# Substitutions in a minibinder against a helix-turn-helix regulator

The binder covers a mostly helical patch on a helix-turn-helix transcriptional regulator from a Chloroflexota bacterium. This surface mixes positively charged arginines and small polar side chains with a few nonpolar and aromatic ones. The binder has 68 residues, and every structure and binding outcome described here is computed, not measured.

Target sequence: MGSACYEASSCKPRSGGTPVGPGSRPAAPSEALTSSALSPSAGVAVGSLTPREIEVLVLVARGLTTPEIAAELVISRRTVHAHLRSIYPKLGVTSRVGATRYAVLHGLV

Starting binder: MAALRRLHRRLKREIRRLSLSRSEVENRFEDGTFELAMQMGLSDESSFSKRQKRYLRAMRRDLYALAQ

Predicted starting complex, target first:
């Protein structure tokens, strides 16, 4: 029986995270709650990162350097840098400090 | 060139304060130059000018000499 409809409206993304979730809604007004343009950080929602980009961001926030991330994911350091070049503009940051802060504020770590 | 000098000074300070090993210095140098290239709008580290690359090579050597 595939009642894919979980009746709990709260579990619909009804736009996902309407309630105050840890790190996913840092106190924006109602519309800005879920919008990608919430703040000066260029505001792209976490959903704009691919799953791989999220993995890389999490490792950055955990303090791993580029060679450590490359070893963890079994990829080259050049590939890690390519991921970071895609990630950082999406977050509006230019350093790992900014990326780490983003990840913490959004509950990714 | 001012940003390169700031990076150099910052990394020297970190090496001395934290007694970083050569591998830790290498990791931080790589991350720092990557971030600097991003801040300058360059596509990667190979896009630094010839003068900047010469400075980065000298910086790398100097930092490795300070490593623990």
């Amino acid at each position: 029986m595939g009642s894919a409809c979980y009746e709990a409206s709260s579990c619909k993304p009804r736009s996902g995270g309407t309630p105050v979730g840890p790190g996913s809604r840092p106190a924006a007004p109602s519309e800005a709650l879920t919008s990608s343009a919430l703040s000066p950080s260029a505001g792209v929602a976490v959903g704009s990162l691919t799953p791989r980009e999220i993995e890389v961001l999490v490792l950055v926030a955990r303090g791993l350097t580029t060679p450590e991330i490359a070893a963890e994911l079994v990829i080259s350091r050049r590939t890690v840098h390519a991921h970071l070049r895609s990630i950082y503009p999406k977050l509006g940051v230019t350093s790992r400090v900014g990326a780490t802060r983003y990840a913490v504020l959004h509950g990714l770590v | 060139m001012a940003a390169l000098r700031r990076l150099h000074r910052r990394l020297k300070r970190e090496i001395r304060r934290l007694s970083l090993s050569r591998s830790e210095v290498e990791n931080r140098f790589e991350d720092g130059t990557f971030e600097l290239a991003m801040q300058m709008g360059l596509s990667d580290e190979s896009s630094f000018s010839k003068r900047q690359k010469r400075y980065l090579r000298a910086m790398r050597r100097d930092l490795y000499a300070l490593a623990q």

The binder initially uses its second helix and the following loop. Its Asn27, Glu30 and Asp31 meet target Thr65, Thr66, Pro67, Arg77, His81 and Arg96. Its Phe34 and Met38 lie against the target helix bearing Arg85 and Tyr88, while its Glu35 reaches target Ser95 and Arg96, and its Ser43 reaches target Arg85.

All substitutions are in the binder. Each variant is built from and compared with the working design, the best one so far.

## Aspartate 44 to serine

Problem: Asp44, in the binder's loop, only grazes target Arg85. With serine here, is predicted binding tighter, looser or the same?

Solution: About the same. Serine also just brushes Arg85, suggesting that the negative charge contributes little. The working design stands.

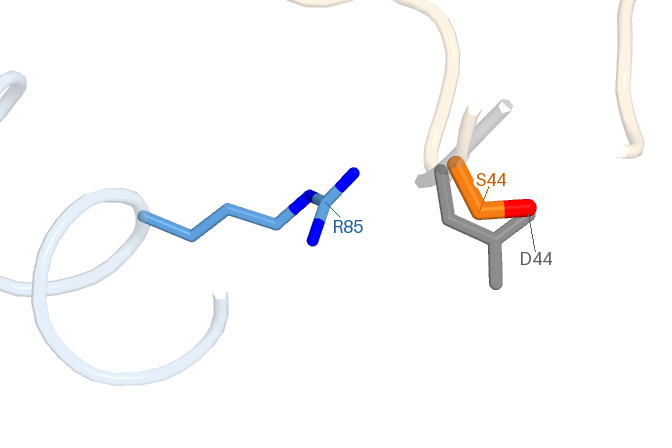
Aspartate 44 to serine beside target Arg85, with the old side chain gray, the new one orange and target residues blue. The close-ups each come from a single predicted structure, whose polar contacts are dashed; only those that persist from model to model count as bonds in the text.

## Leucine 18 to methionine

Problem: Leu18, in the first helix, has no steady target contact. Is the methionine variant predicted to bind more strongly?

Solution: No, it appears comparable and is not kept. Binder Glu30 gains contact with target Pro67, but methionine stays off the interface, where exchanging nonpolar residues probably matters little.

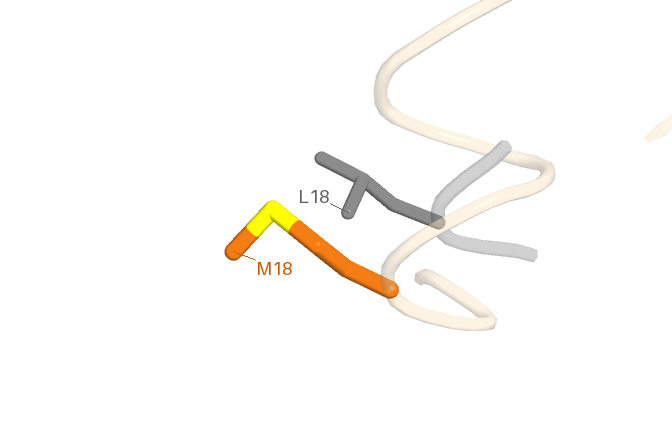
Leucine 18 to methionine, with no target residue close enough to draw.

## Glutamine 52 to glutamate, arginine 54 to lysine, arginine 57 to lysine

Problem: These third-helix residues have no lasting hold on the target. Do the substitutions compromise predicted recognition?

Solution: No, recognition appears unaffected. The new residues also stay clear of the target, which likely explains the tolerance, although binder Glu30 stops packing against target His81. The working design stands.

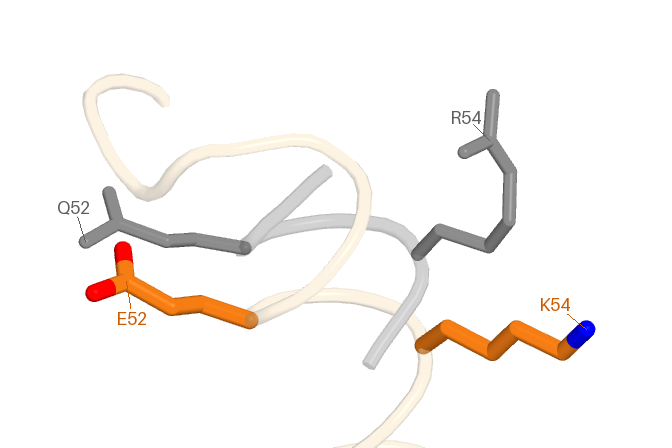
Glutamine 52 to glutamate and arginine 54 to lysine, with no target residue in range.

## Glutamate 35 to aspartate, serine 43 to proline, aspartate 44 to serine

Problem: Glu35 rests on target Ser95 and hydrogen-bonds to the Arg96 backbone. Ser43's backbone bonds to target Arg85, which Asp44 skims. Is the variant's predicted binding tighter, looser or the same?

Solution: Much tighter, and this becomes the working design. The shorter Asp35 preserves glutamate's contacts and adds a hydrogen bond to target Tyr88. Pro43 retains the backbone bond and may stiffen the loop, Ser44 still skims Arg85, and binder Glu30 gains contact with target Pro67. Since Ser44 alone changes little, the other two substitutions are likelier causes, but neither is isolated.

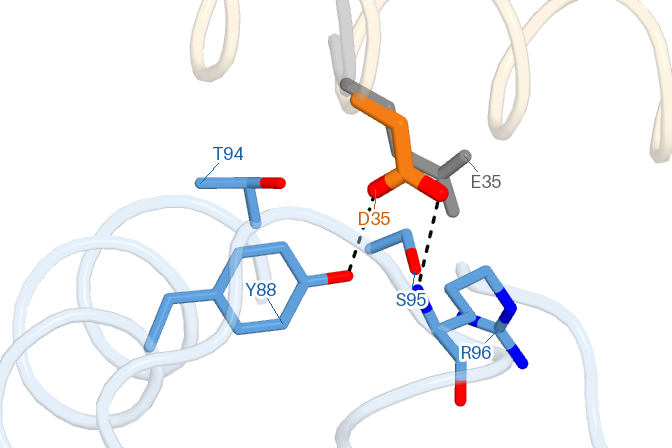
Glutamate 35 to aspartate, with target Tyr88, Thr94, Ser95 and Arg96.

## Glutamate 30 to lysine, aspartate 35 to alanine

Problem: Glu30 forms a salt bridge with target Arg77 and touches Pro67 and His81. Asp35 engages target Tyr88, Ser95 and Arg96. Is this variant predicted to bind more strongly?

Solution: No, it appears far weaker, has no reliable pose and is dropped. Lysine would put a positive charge beside Arg77, and alanine cannot make aspartate's hydrogen bonds. Either could be responsible.

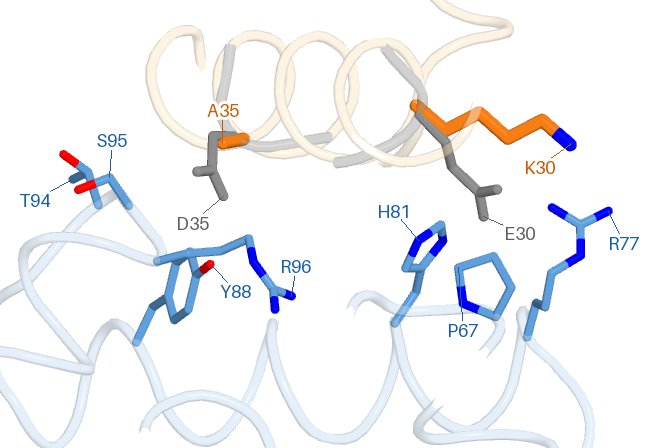
Glutamate 30 to lysine and aspartate 35 to alanine, overlaid on the earlier pose near target Arg77, His81, Tyr88 and Arg96.

## Tyrosine 64 to alanine

Problem: Binder Tyr64, in the third helix, makes no consistent target contact. Does alanine compromise predicted recognition?

Solution: No, recognition improves, and Ala64 joins the working design. Alanine makes no steady contact either, and binder Asn27 loses a hydrogen bond to target Thr65, so the contacts do not explain the gain.

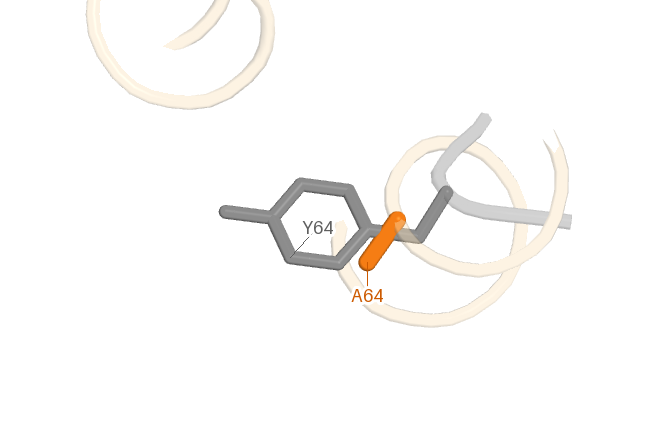
Tyrosine 64 to alanine, with no target residue near enough to show.

## Asparagine 27 to alanine

Problem: Asn27 lies against target Thr65 and Pro67. Does alanine make predicted binding tighter, looser or the same?

Solution: Much looser, with no dependable placement on the target, so Asn27 stays for now. The smaller side chain may give less contact, though an uncertain structure cannot establish that.

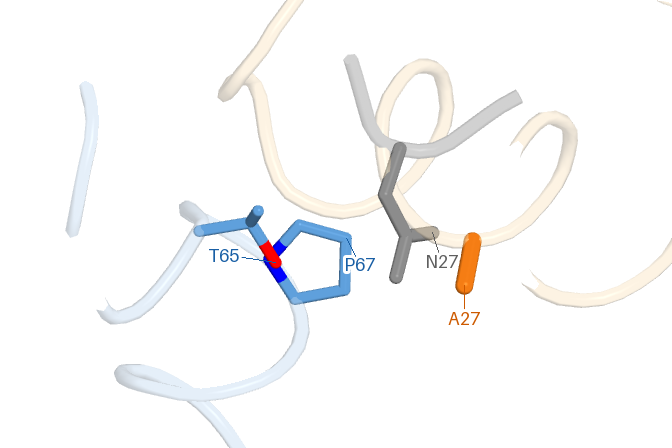
Asparagine 27 to alanine, overlaid on the earlier pose beside target Thr65 and Pro67.

## Alanine 37 to serine

Problem: Ala37 is in the second helix but has no steady target contact. Is the serine variant predicted to bind more strongly?

Solution: No, it appears far weaker, its pose is uncertain, and it is discarded. Serine is more polar and less helix-forming than alanine, so it may unsettle the helix carrying binder Phe34 and Met38.

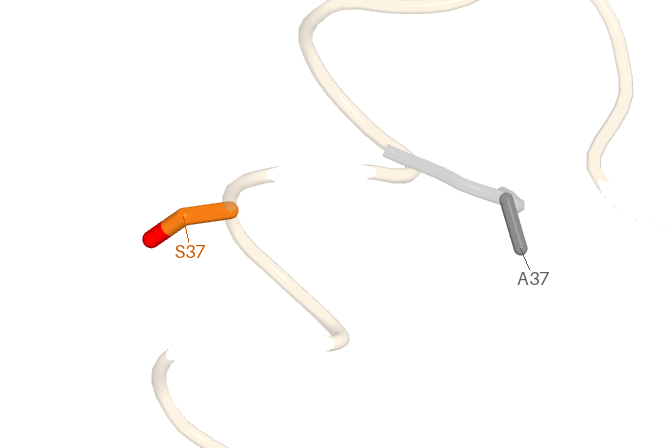
Alanine 37 to serine, overlaid on the earlier pose, with no target residue in range.

## Aspartate 31 to glutamate

Problem: Asp31 hydrogen-bonds to both the backbone and side chain of target Thr66, forms a salt bridge with Arg96, and packs against Thr65 and Arg96. Does glutamate compromise predicted recognition?

Solution: Yes, severely, so Asp31 stays. Glutamate keeps the salt bridge and backbone bond but loses the packing and the bond to Thr66's side chain. Binder Met38 gains contact with target Pro89, without compensating. With charge unchanged, the extra methylene probably spoils the fit.

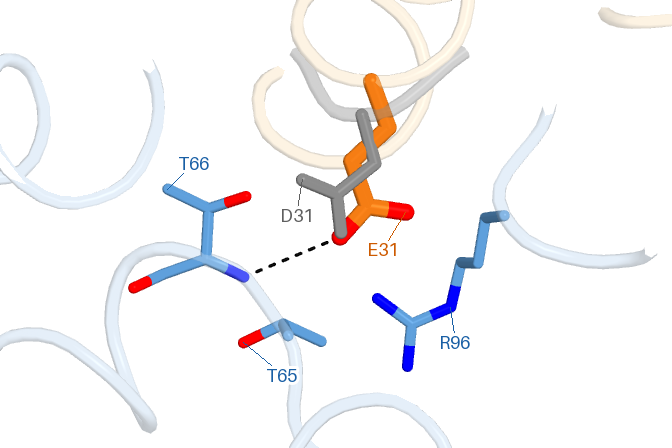
Aspartate 31 to glutamate, with target Thr65, Thr66 and Arg96.

## Asparagine 27 to alanine, serine 47 to alanine

Problem: Asn27 touches target Thr65 and Pro67, while Ser47, in the loop, has no regular target partner. Together, do the alanines make predicted binding tighter, looser or the same?

Solution: Much tighter, and both enter the working design. Ala27 still rests on Thr65 and Pro67, binder Glu30 gains contact with target Thr66, and Ala47 remains off the interface.

Ala27 alone fares badly on the same background, so its small size cannot fully explain that loss, and Ala47 makes the difference between the two variants. It may alter the loop's shape, but the contacts reveal no mechanism, and Ala47 is not tested alone.

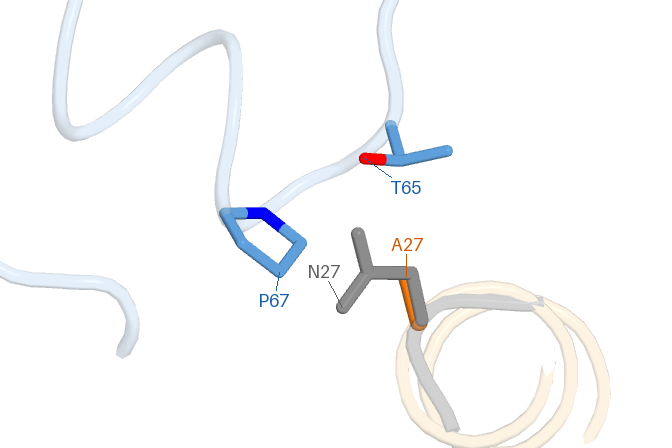
Asparagine 27 to alanine, with target Thr65 and Pro67.

## Phenylalanine 34 to leucine, serine 44 to glycine, glutamate 45 to histidine

Problem: Phe34 sits against target His81, Leu84, Arg85 and Tyr88. Ser44 brushes Arg85, and Glu45 forms a salt bridge with it. Is this variant predicted to bind more strongly?

Solution: No, it appears far weaker, finds no clear pose and is set aside. Leucine lacks the broad ring, glycine adds flexibility, and histidine removes a negative charge. Any of these could contribute.

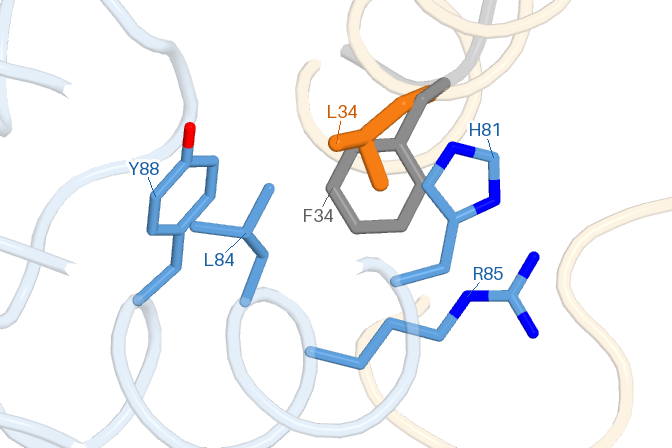
Phenylalanine 34 to leucine, with target His81, Leu84, Arg85 and Tyr88.

## Valine 25 to alanine, leucine 36 to alanine, glycine 41 to lysine

Problem: Val25 and Leu36, in the second helix, and Gly41, in the loop, all lack steady target contacts. Do these substitutions compromise predicted recognition?

Solution: Yes, greatly, and the pose becomes unreliable. Trimming two nonpolar side chains may loosen the binder's own packing, or the turn may need glycine's unusual backbone freedom. None is kept.

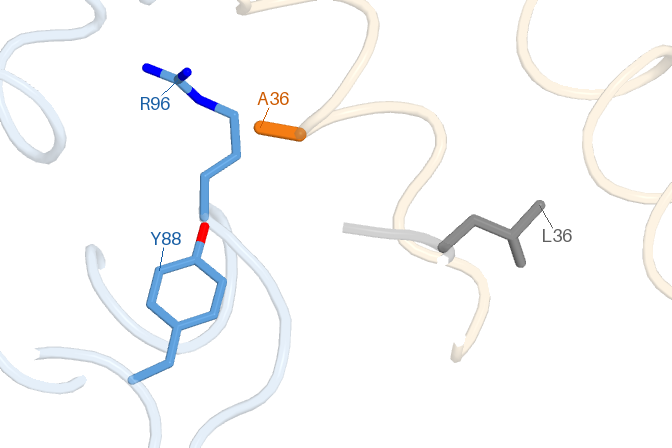
Leucine 36 to alanine, overlaid on the earlier pose near target Tyr88 and Arg96.

## Glutamate 30 to glutamine, aspartate 35 to valine, glutamate 45 to arginine

Problem: Glu30 pairs with target Arg77, hydrogen-bonds to His81 and touches Thr66. Asp35 bonds to target Tyr88 and the Arg96 backbone, and Glu45 pairs with target Arg85. Is the variant's predicted binding tighter, looser or the same?

Solution: Much looser, with no trustworthy pose, so the working design stands. Removing three acids and adding an arginine probably clashes with this positively charged surface, though the individual effects cannot be separated.

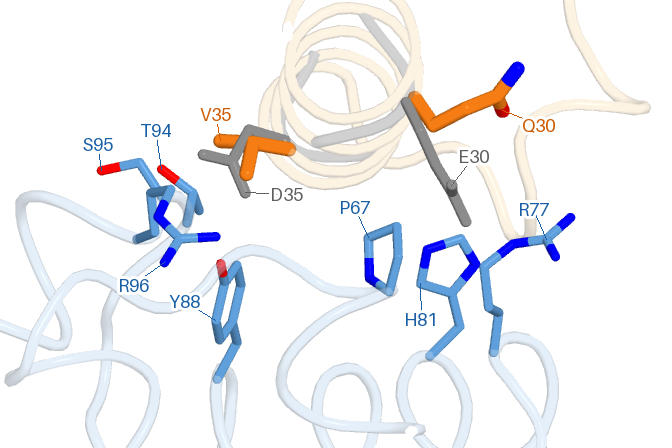
Aspartate 35 to valine and glutamate 30 to glutamine, overlaid on the earlier pose near target Arg77, His81, Tyr88 and Arg96.

## Alanine 27 to phenylalanine, aspartate 31 to glutamate

Problem: Ala27 contacts target Thr65 and Pro67, while Asp31 engages target Thr65, Thr66 and Arg96. Is this variant predicted to bind more strongly?

Solution: No, it appears far weaker and is dropped. Phe27 touches only Thr65, Glu31 holds only Arg96, and binder Glu30 loses target Thr66 and His81. The larger residues may push the helix away, but Glu31 is already unfavorable alone, so phenylalanine's share is unknown.

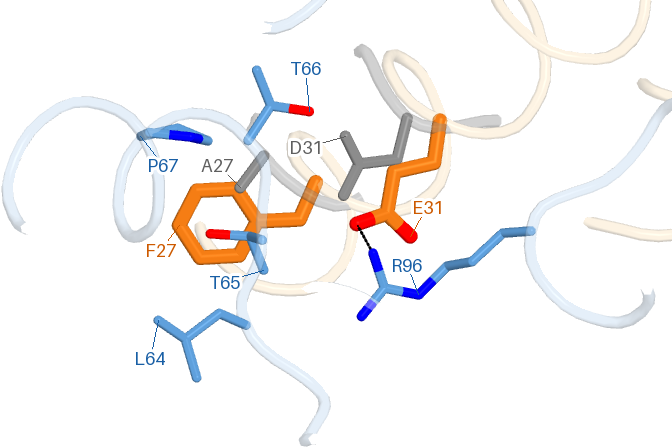
Aspartate 31 to glutamate and alanine 27 to phenylalanine, with target Leu64, Thr65, Thr66, Pro67 and Arg96.

## Proline 43 to alanine

Problem: Pro43 accepts a backbone hydrogen bond from target Arg85. Does alanine compromise predicted recognition?

Solution: Yes, sharply, leaving no settled pose, so Pro43 stays. Alanine has the same backbone carbonyl, which points to loop shape as the cause. Proline's ring may hold that carbonyl in position, although serine makes the bond in the starting design.

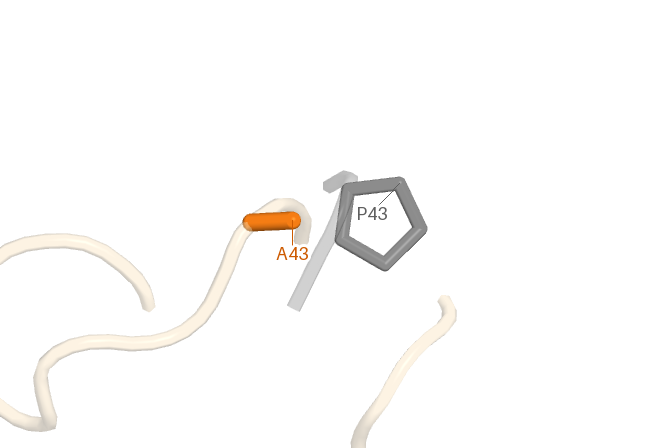
Proline 43 to alanine, overlaid on the earlier pose, with no target residue close enough to draw.

## Aspartate 35 to tryptophan, methionine 38 to tyrosine, glutamine 39 to leucine

Problem: Asp35 engages target Tyr88, Ser95 and Arg96. Met38 lies on target Arg85 and Tyr88, and Gln39 on target Thr94. Is the variant's predicted binding tighter, looser or the same?

Solution: Much looser, without a credible pose, and the variant is discarded. Two bulky rings may crowd Tyr88, while polar groups at binder positions 35 and 39 disappear. No single cause is isolated.

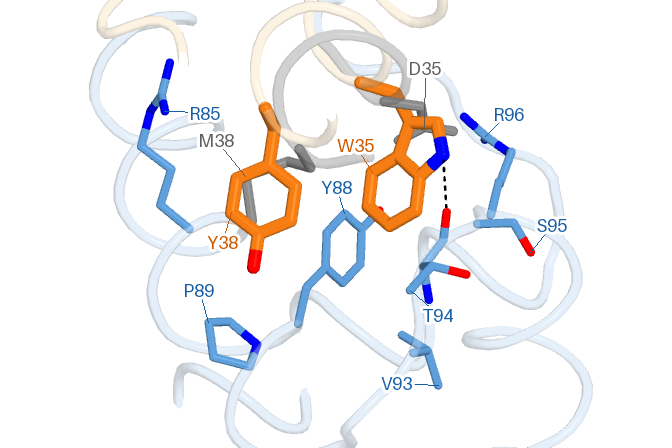
Aspartate 35 to tryptophan and methionine 38 to tyrosine, with target Arg85, Tyr88, Pro89 and Val93 through Arg96.

## Glutamine 39 to histidine

Problem: Gln39, late in the second helix, leans on target Thr94. Is the histidine variant predicted to bind more strongly?

Solution: No, it appears far weaker and its placement is uncertain, so Gln39 stays. A rigid ring may fit this target loop less well than a flexible amide, though one contact hardly explains so large a loss.

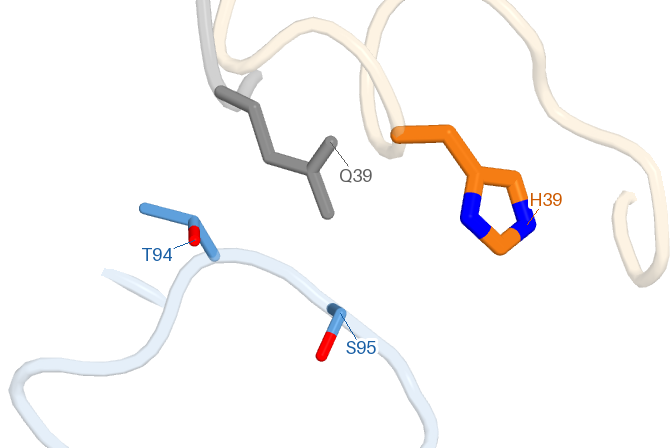
Glutamine 39 to histidine, overlaid on the earlier pose beside target Thr94 and Ser95.

## Alanine 27 to proline, phenylalanine 34 to tyrosine, proline 43 to methionine

Problem: Ala27 meets target Thr65 and Pro67, Phe34 lies against target His81, Leu84, Arg85 and Tyr88, and Pro43 bonds to target Arg85. Do these substitutions compromise predicted recognition?

Solution: Yes, heavily, and no convincing pose remains. Proline may distort the helix, tyrosine may bury an unpaired hydroxyl, and methionine may relax the loop. Their effects are inseparable here, and none is kept.

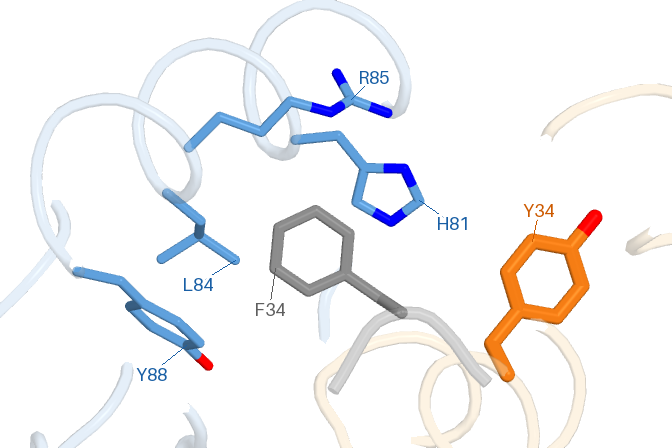
Phenylalanine 34 to tyrosine, overlaid on the earlier pose with target His81, Leu84, Arg85 and Tyr88.

## What this target wants from a binder

The best design carries Ala27, Asp35, Pro43, Ser44, Ala47 and Ala64. It is predicted to bind far better than the start, with a confidently modelled interface.

Final binder: MAALRRLHRRLKREIRRLSLSRSEVEARFEDGTFDLAMQMGLPSESAFSKRQKRYLRAMRRDLAALAQ

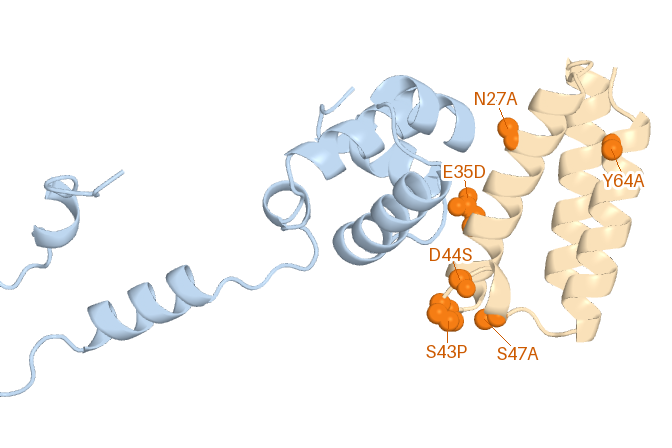
The final complex, with the target pale blue, the binder pale orange and side chains that differ from the start as orange spheres.

The predictions favor a helix and loop that present acids to the target's arginines: binder Glu30 to Arg77, Asp31 to Arg96 and Glu45 to Arg85. Length matters as well as charge. Short aspartates suit position 31, beside target Thr66, and position 35, beside target Tyr88 and the Arg96 backbone, though the evidence at 35 comes from combined substitutions.

Binder Phe34 and Met38 supply nonpolar packing around target Arg85 and Tyr88, and are replaced only in combinations. Single substitutions support a flexible glutamine at 39, a rigid proline at 43 and alanine at 37. The small Ala27 is favored only alongside Ala47.

The predictions argue against removing interface acids, adding bulk along the contact helix, and assuming that a residue without target contacts is free to change.